Designing an antibody Fv against an ACB domain-containing protein

A binder must displace water from every group it covers, and a surface of mixed chemistry makes that cost hard to repay. The site on this ACB domain-containing protein from Ditrysia is such a surface. Its helices carry basic, aromatic and aliphatic side chains, and an adjoining loop exposes backbone groups that need hydrogen-bond partners.

Target sequence: MSLDEQFSKVSTSVRNWKTTPSNDENLALYSLYKQATIGDVNIAEPSGMVENAKFKAWSGRKGISQDDAKKQYIDLAEKLAPKYA

Starting Fv: VH: EVQLVQSGAEVKKPGSSVKVSCKASGYTFDEHFMHWVRQAPGQGLEWIGEIDPEDGNAKYNQKFKDRATLTVDKSTSTAYMELSSLRSEDTAVYYCARDYGKVLRAPLPVWGQGTLVTVSS VL: DIQMTQSPSSVSASVGDRVTITCKASQSIGDHLAWYQQKPGKSPKLLIYKAFGLQSGVPSRFSDSGSGTDFTLTISSLQPEDFATYFCQQGYTRPRTFGGGTKVEIK

None of these binders has been made or assayed, so all structures and binding outcomes are computed predictions. HC and LC mark the binder's heavy and light chains, each numbered sequentially, and CDRs are their binding loops. Each variant is built on the template, the best design so far.

1. HC K102Y and HC V103L alter CDR-H3. The lysine lies against target R15, a like charge, and the valine touches target Y30. The result is probably a better binder, by prediction, and it becomes the template. HC Y102 rests on target Y30, Y33 and K34, while HC L103 reaches target V14, N26 and L29 and hydrogen-bonds to N26 through its backbone. Relief of repulsion and broader nonpolar contact are both plausible causes.

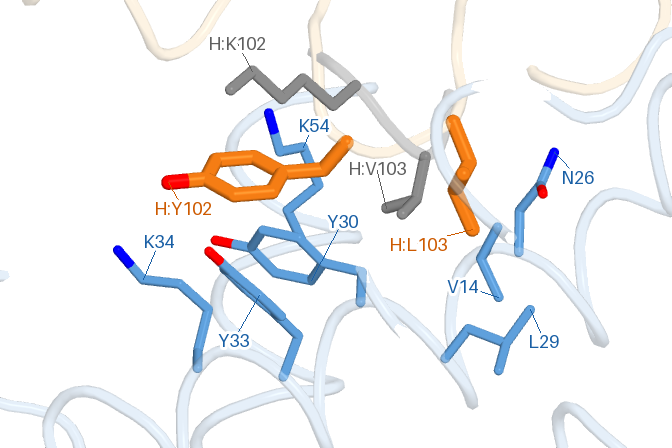
HC K102Y and HC V103L near target V14, N26, L29, Y30 and Y33, with old side chains gray, new ones orange and target residues blue. Each close-up shows one of several predicted models, with close polar atoms joined by dashes; some don't hold up in repeat predictions, and the text doesn't count them.

2. HC H32Y replaces a CDR-H1 histidine with no lasting target contact, and HC D52Y replaces a CDR-H2 aspartate salt-bridged to target R15. Introducing the pair raises predicted affinity, and both swaps are kept. HC Y52 lies against R15, while HC Y32 only grazes target K54. An aromatic face may suit this arginine, which already has acidic neighbors in CDR-H2, though neither swap is tested alone.

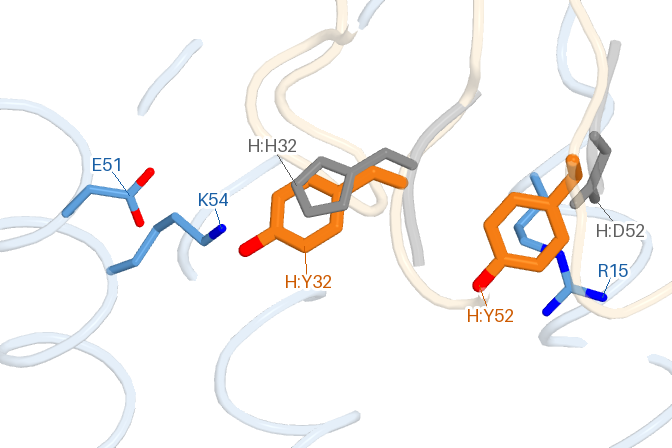
HC D52Y and HC H32Y with target R15, E51 and K54.

3. LC D31E in CDR-L1 and LC Q55E in CDR-L2 change residues that have no steady hold on the target. In the model, this variant is neither stronger nor weaker than the template, which stays. LC E31 and LC Y49 gain hydrogen bonds to target N23, LC E55 remains unengaged, and HC L104 leaves target N26. The new bonds may merely replace bonds to water.

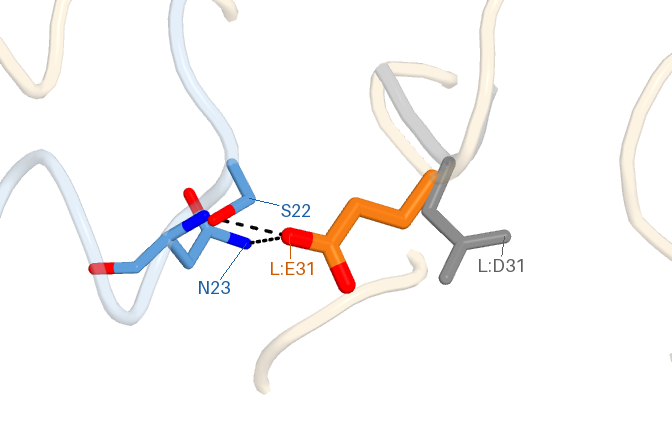
LC D31E beside target S22 and N23.

4. HC N57G removes a CDR-H2 amide hydrogen-bonded to target N16. HC Y102P replaces a ring that now contacts target Y30, Y33 and Y73 and hydrogen-bonds to the last. Predicted binding moves downward, and the variant is dropped. HC G57 loses contact, HC P102 touches only target R15, and HC L103 and L104 lose some packing. Proline probably both vacates the aromatic patch and distorts the loop.

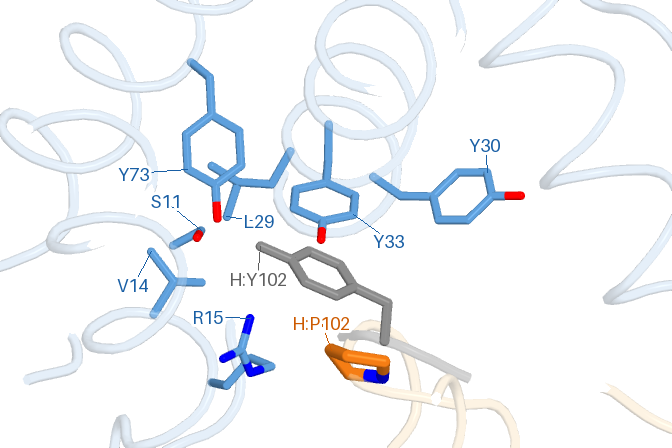
HC Y102P with target R15, Y30, Y33 and Y73.

5. HC Y102F removes the hydroxyl bonded to target Y73, and HC L103G removes the side chain lying on target V14, N26 and L29. The prediction is a probably neutral change, so the template stands. HC F102 contacts target L29, Y30 and Y73, and HC G103 keeps the backbone bond to N26. This suggests that neither the hydroxyl nor the leucine side chain is essential.

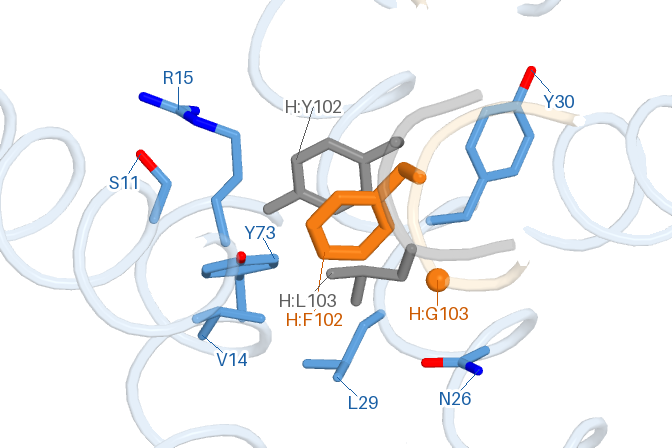
HC Y102F and HC L103G among target V14, N26, L29, Y30 and Y73.

6. HC P107G replaces a CDR-H3 proline without a stable target contact, and LC A51G trims a CDR-L2 alanine that brushes target N23. Together they raise computed affinity, and both enter the template. Neither glycine adds a contact, but HC F33 settles on target R15, LC H32 on target S22, and framework residue LC Y49 on target V50. The benefit appears indirect, perhaps because glycine allows backbone angles that seat the loops better.

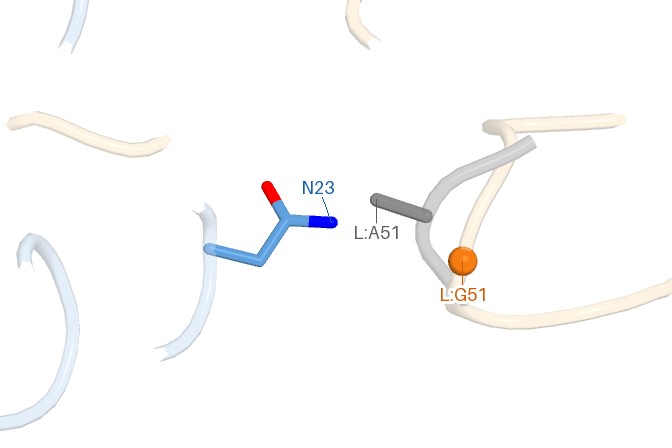
LC A51G beside target N23.

7. LC H32E replaces a CDR-L1 histidine that hydrogen-bonds to the backbone of target T20 and P21. LC Y92G replaces a CDR-L3 tyrosine resting on target T19. Against the template, this variant is the weaker predicted binder and is set aside. LC E32 still touches T20 but lacks the histidine's bonds, and LC G92 keeps only a backbone pairing with T20. New contacts between LC R94 and target K18 apparently cannot repay the looser grip on this loop.

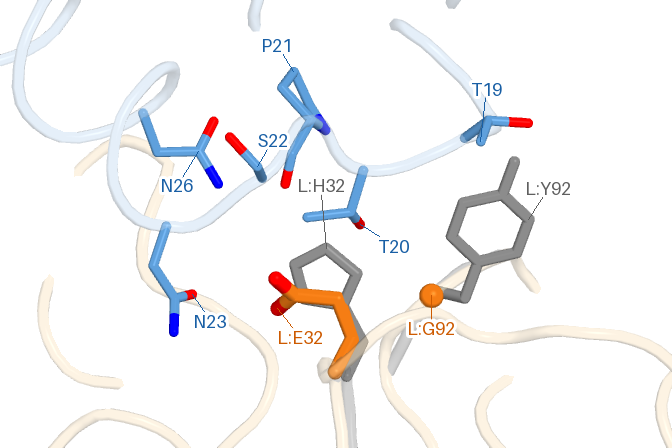
LC H32E and LC Y92G along target T19, T20, P21 and S22.

8. HC Y102L exchanges the ring lying on target L29, Y30, Y33 and Y73, and LC Y92R exchanges the ring on target T19. Expected binding shows no clear movement, and the template is retained. HC L102 still meets Y30 and Y33, and LC R92 preserves the backbone bonds to target T20, although LC T93 loses its bond to target K18. An aliphatic group thus seems adequate at HC 102, while LC 92 may work mainly through its backbone.

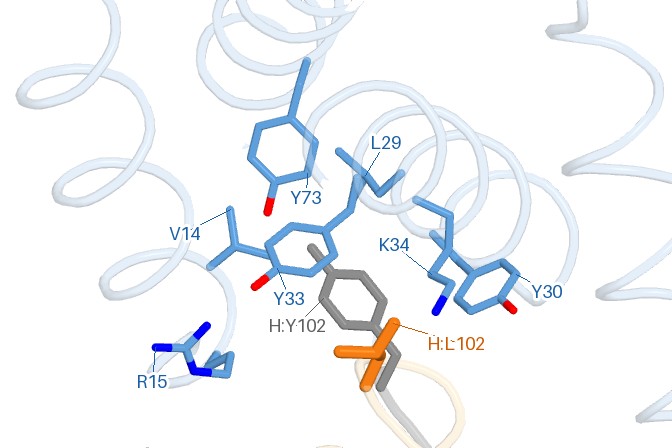
HC Y102L with target L29, Y30, Y33 and Y73.

9. HC E31L replaces the CDR-H1 acid paired with target K34. LC F52Y adds a hydroxyl to the CDR-L2 ring covering target N23, L27, V50 and A53. As modelled, the change is probably neutral, and it is not kept. The salt bridge disappears, while LC Y52 holds the same patch and adds target M49. HC L104 gains target L27 as HC Y102 leaves target L29. Either the bridge is worth little or the new packing offsets its loss.

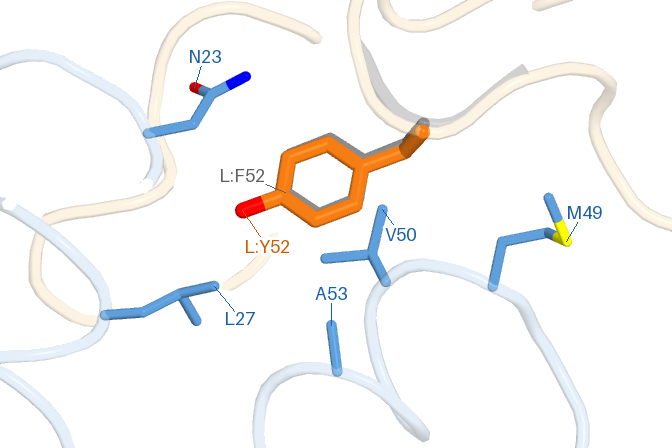
LC F52Y against target N23, L27, M49, V50 and A53.

10. HC F33W enlarges the CDR-H1 ring on target R15, and LC F52H puts a smaller, polar ring in place of the one on target N23, L27, V50 and A53. Introducing them lowers predicted affinity, so neither is carried forward. HC W33 stays on R15, but LC H52 gives up L27 and A53 while hydrogen-bonding to N23, and HC Y102 loses its packing against target Y73. Reduced nonpolar contact is a likely cause, though the bulkier tryptophan may contribute.

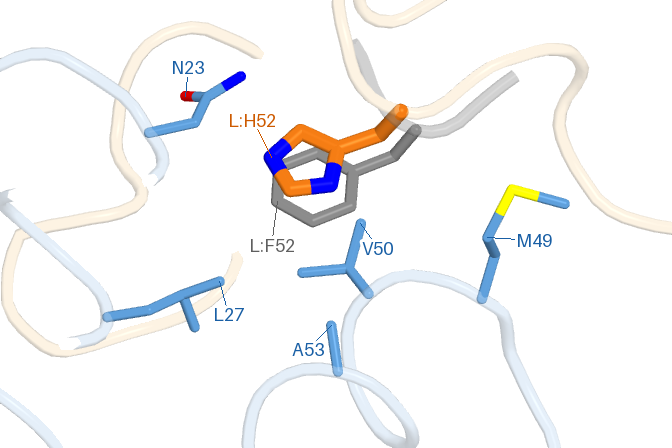
LC F52H with target N23, L27, V50 and A53.

11. HC Y100A removes a CDR-H3 ring that contacts target V50 and E51, and LC T93I replaces a CDR-L3 threonine bonded to the backbone of target K18. The variant is computed to bind about as well as the template, which is unchanged. HC A100 retains a backbone hydrogen bond to target K54, and LC I93 lies against target K18 and T19. The ring may be dispensable, or the isoleucine may compensate for it.

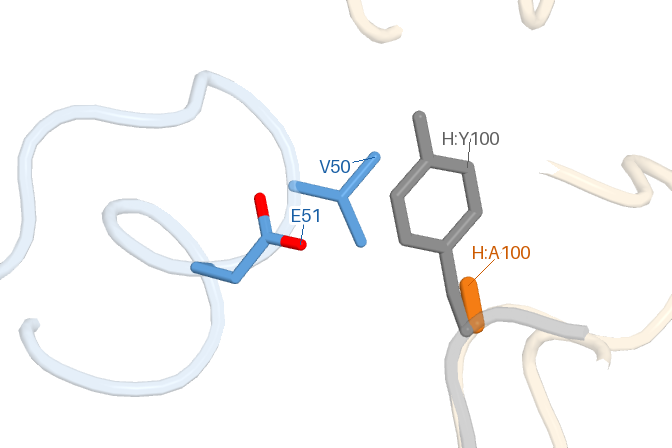
HC Y100A near target V50 and E51.

12. HC Y52E and HC Y102D substitute acids for the tyrosines on target R15 and on the target patch of L29, Y30, Y33 and Y73, respectively. The predicted direction of binding is downward, and the template stays. HC E52 forms a salt bridge with R15, and HC D102 with target K54. However, HC E31 and HC D55 lose their own bridges, HC F33 leaves R15, and of the patch only Y30 still touches HC 102. The variant seems to trade old ion pairs for new ones while sacrificing packing.

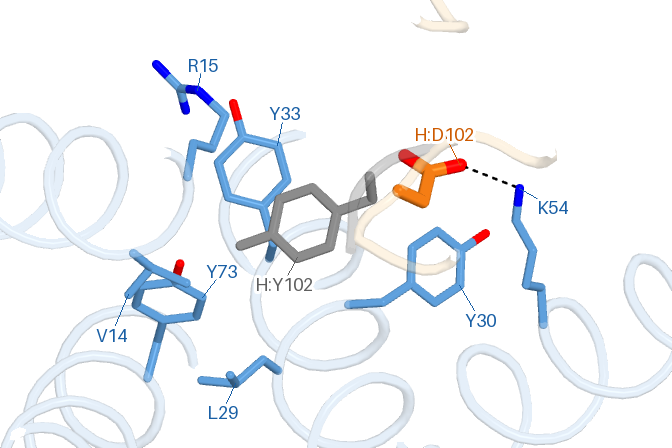
HC Y102D with target Y30, Y33, K54 and Y73.

13. HC L103I moves the branch point of the side chain on target V14, N26 and L29, and LC R96P replaces a CDR-L3 arginine with no persistent target contact. The predicted effect is probably neutral, and neither swap is adopted. HC I103 exchanges L29 for target P21 and keeps its backbone bond to N26, while LC P96 stays out of contact. HC R105 and LC R94 gain hydrogen bonds to the target loop, and the contacts do not explain why these bring no benefit.

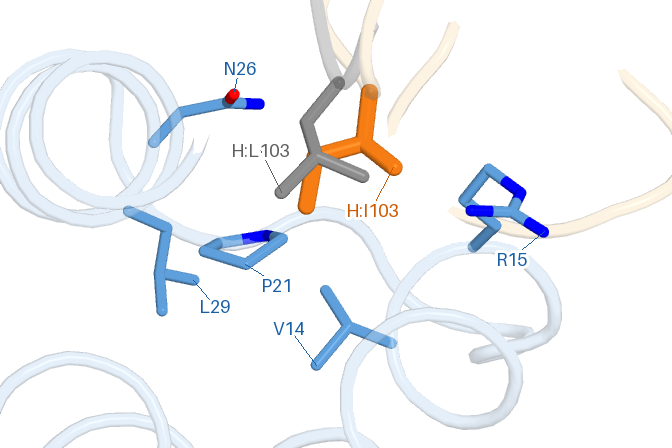
HC L103I among target V14, P21, N26 and L29.

14. HC Y100F takes a hydroxyl from the ring on target V50 and E51, while LC F52Y adds one to the ring on target N23, L27, V50 and A53. Making both swaps keeps modelled affinity about level, and the template holds. Both rings preserve their contacts, and LC Y52 again reaches target M49. Neither hydroxyl appears to matter much.

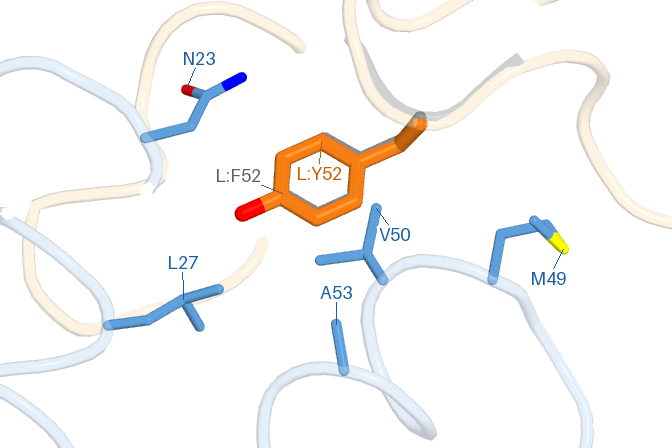
LC F52Y beside target L27, M49, V50 and A53.

15. HC D55P replaces a CDR-H2 aspartate salt-bridged to target R15, and LC F52D replaces the ring on target N23, L27, V50 and A53 with an acid. This variant is expected to bind more weakly than the template and is discarded. HC P55 has no steady partner, and LC D52 only skims target N23, M49 and V50. Nearby, LC Y49 leaves V50 and LC K50 loses its bond to N23. A carboxylate probably suits this largely nonpolar patch poorly, but the lost bridge or the proline could share the blame.

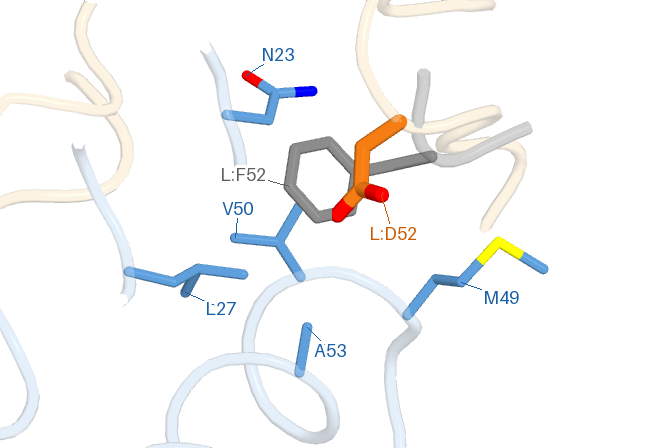
LC F52D with target N23, L27, M49, V50 and A53.

16. HC Y52D returns the tyrosine on target R15 to aspartate, and HC Y100G removes the side chain on target V50 and E51. Predicted binding moves steeply downward, and the variant is rejected. HC D52 regains its salt bridge and HC G100 keeps the backbone bond to target K54, but HC Y102 leaves target L29 and the contacts around target N16 rearrange. Since alanine is tolerated at HC 100 in variant 11, the likely causes are the lost ring at HC 52, a CDR-H3 loosened by glycine, or both.

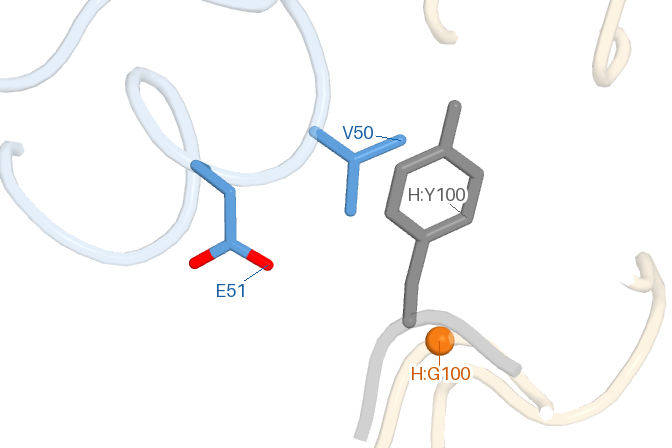
HC Y100G near target V50 and E51.

The best design is variant 6, which carries HC H32Y, D52Y, K102Y, V103L and P107G together with LC A51G. It is predicted to bind far better than the starting Fv, and its interface is modelled with confidence.

Final Fv: VH: EVQLVQSGAEVKKPGSSVKVSCKASGYTFDEYFMHWVRQAPGQGLEWIGEIYPEDGNAKYNQKFKDRATLTVDKSTSTAYMELSSLRSEDTAVYYCARDYGYLLRAGLPVWGQGTLVTVSS VL: DIQMTQSPSSVSASVGDRVTITCKASQSIGDHLAWYQQKPGKSPKLLIYKGFGLQSGVPSRFSDSGSGTDFTLTISSLQPEDFATYFCQQGYTRPRTFGGGTKVEIK

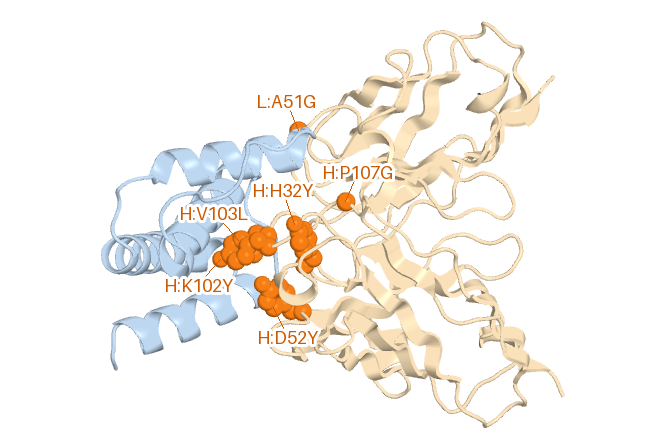
The final complex, with the target pale blue, the binder pale orange and the side chains that differ from the start as orange spheres.

Because the swaps come in pairs, each preference is an inference. The predictions favor a sizable, uncharged side chain at HC 102 against target Y30 and its neighbors, with tyrosine, phenylalanine and leucine all serving. They favor phenylalanine or tyrosine at LC 52 over target L27, V50 and A53. Around target R15, they favor tyrosine at HC 52, accompanied by the ring of HC F33 and the acid of HC D55.

The favored designs also hold the target loop through LC H32 and the backbone of LC 91 and 92, and they bond to target K54 and N26 through the backbone of HC 100 and 103. The side chains at LC 92, HC 100 and HC 103 allow some variety, and glycines at HC 107 and LC 51 help as a pair. The predictions disfavor charge or proline at HC 102, acids at HC 52, and histidine or aspartate at LC 52, and they cast doubt on glutamate at LC 32 and glycine at HC 100. Despite its basic residues, this site is predicted to reward preserved packing and backbone hydrogen bonds more than added salt bridges.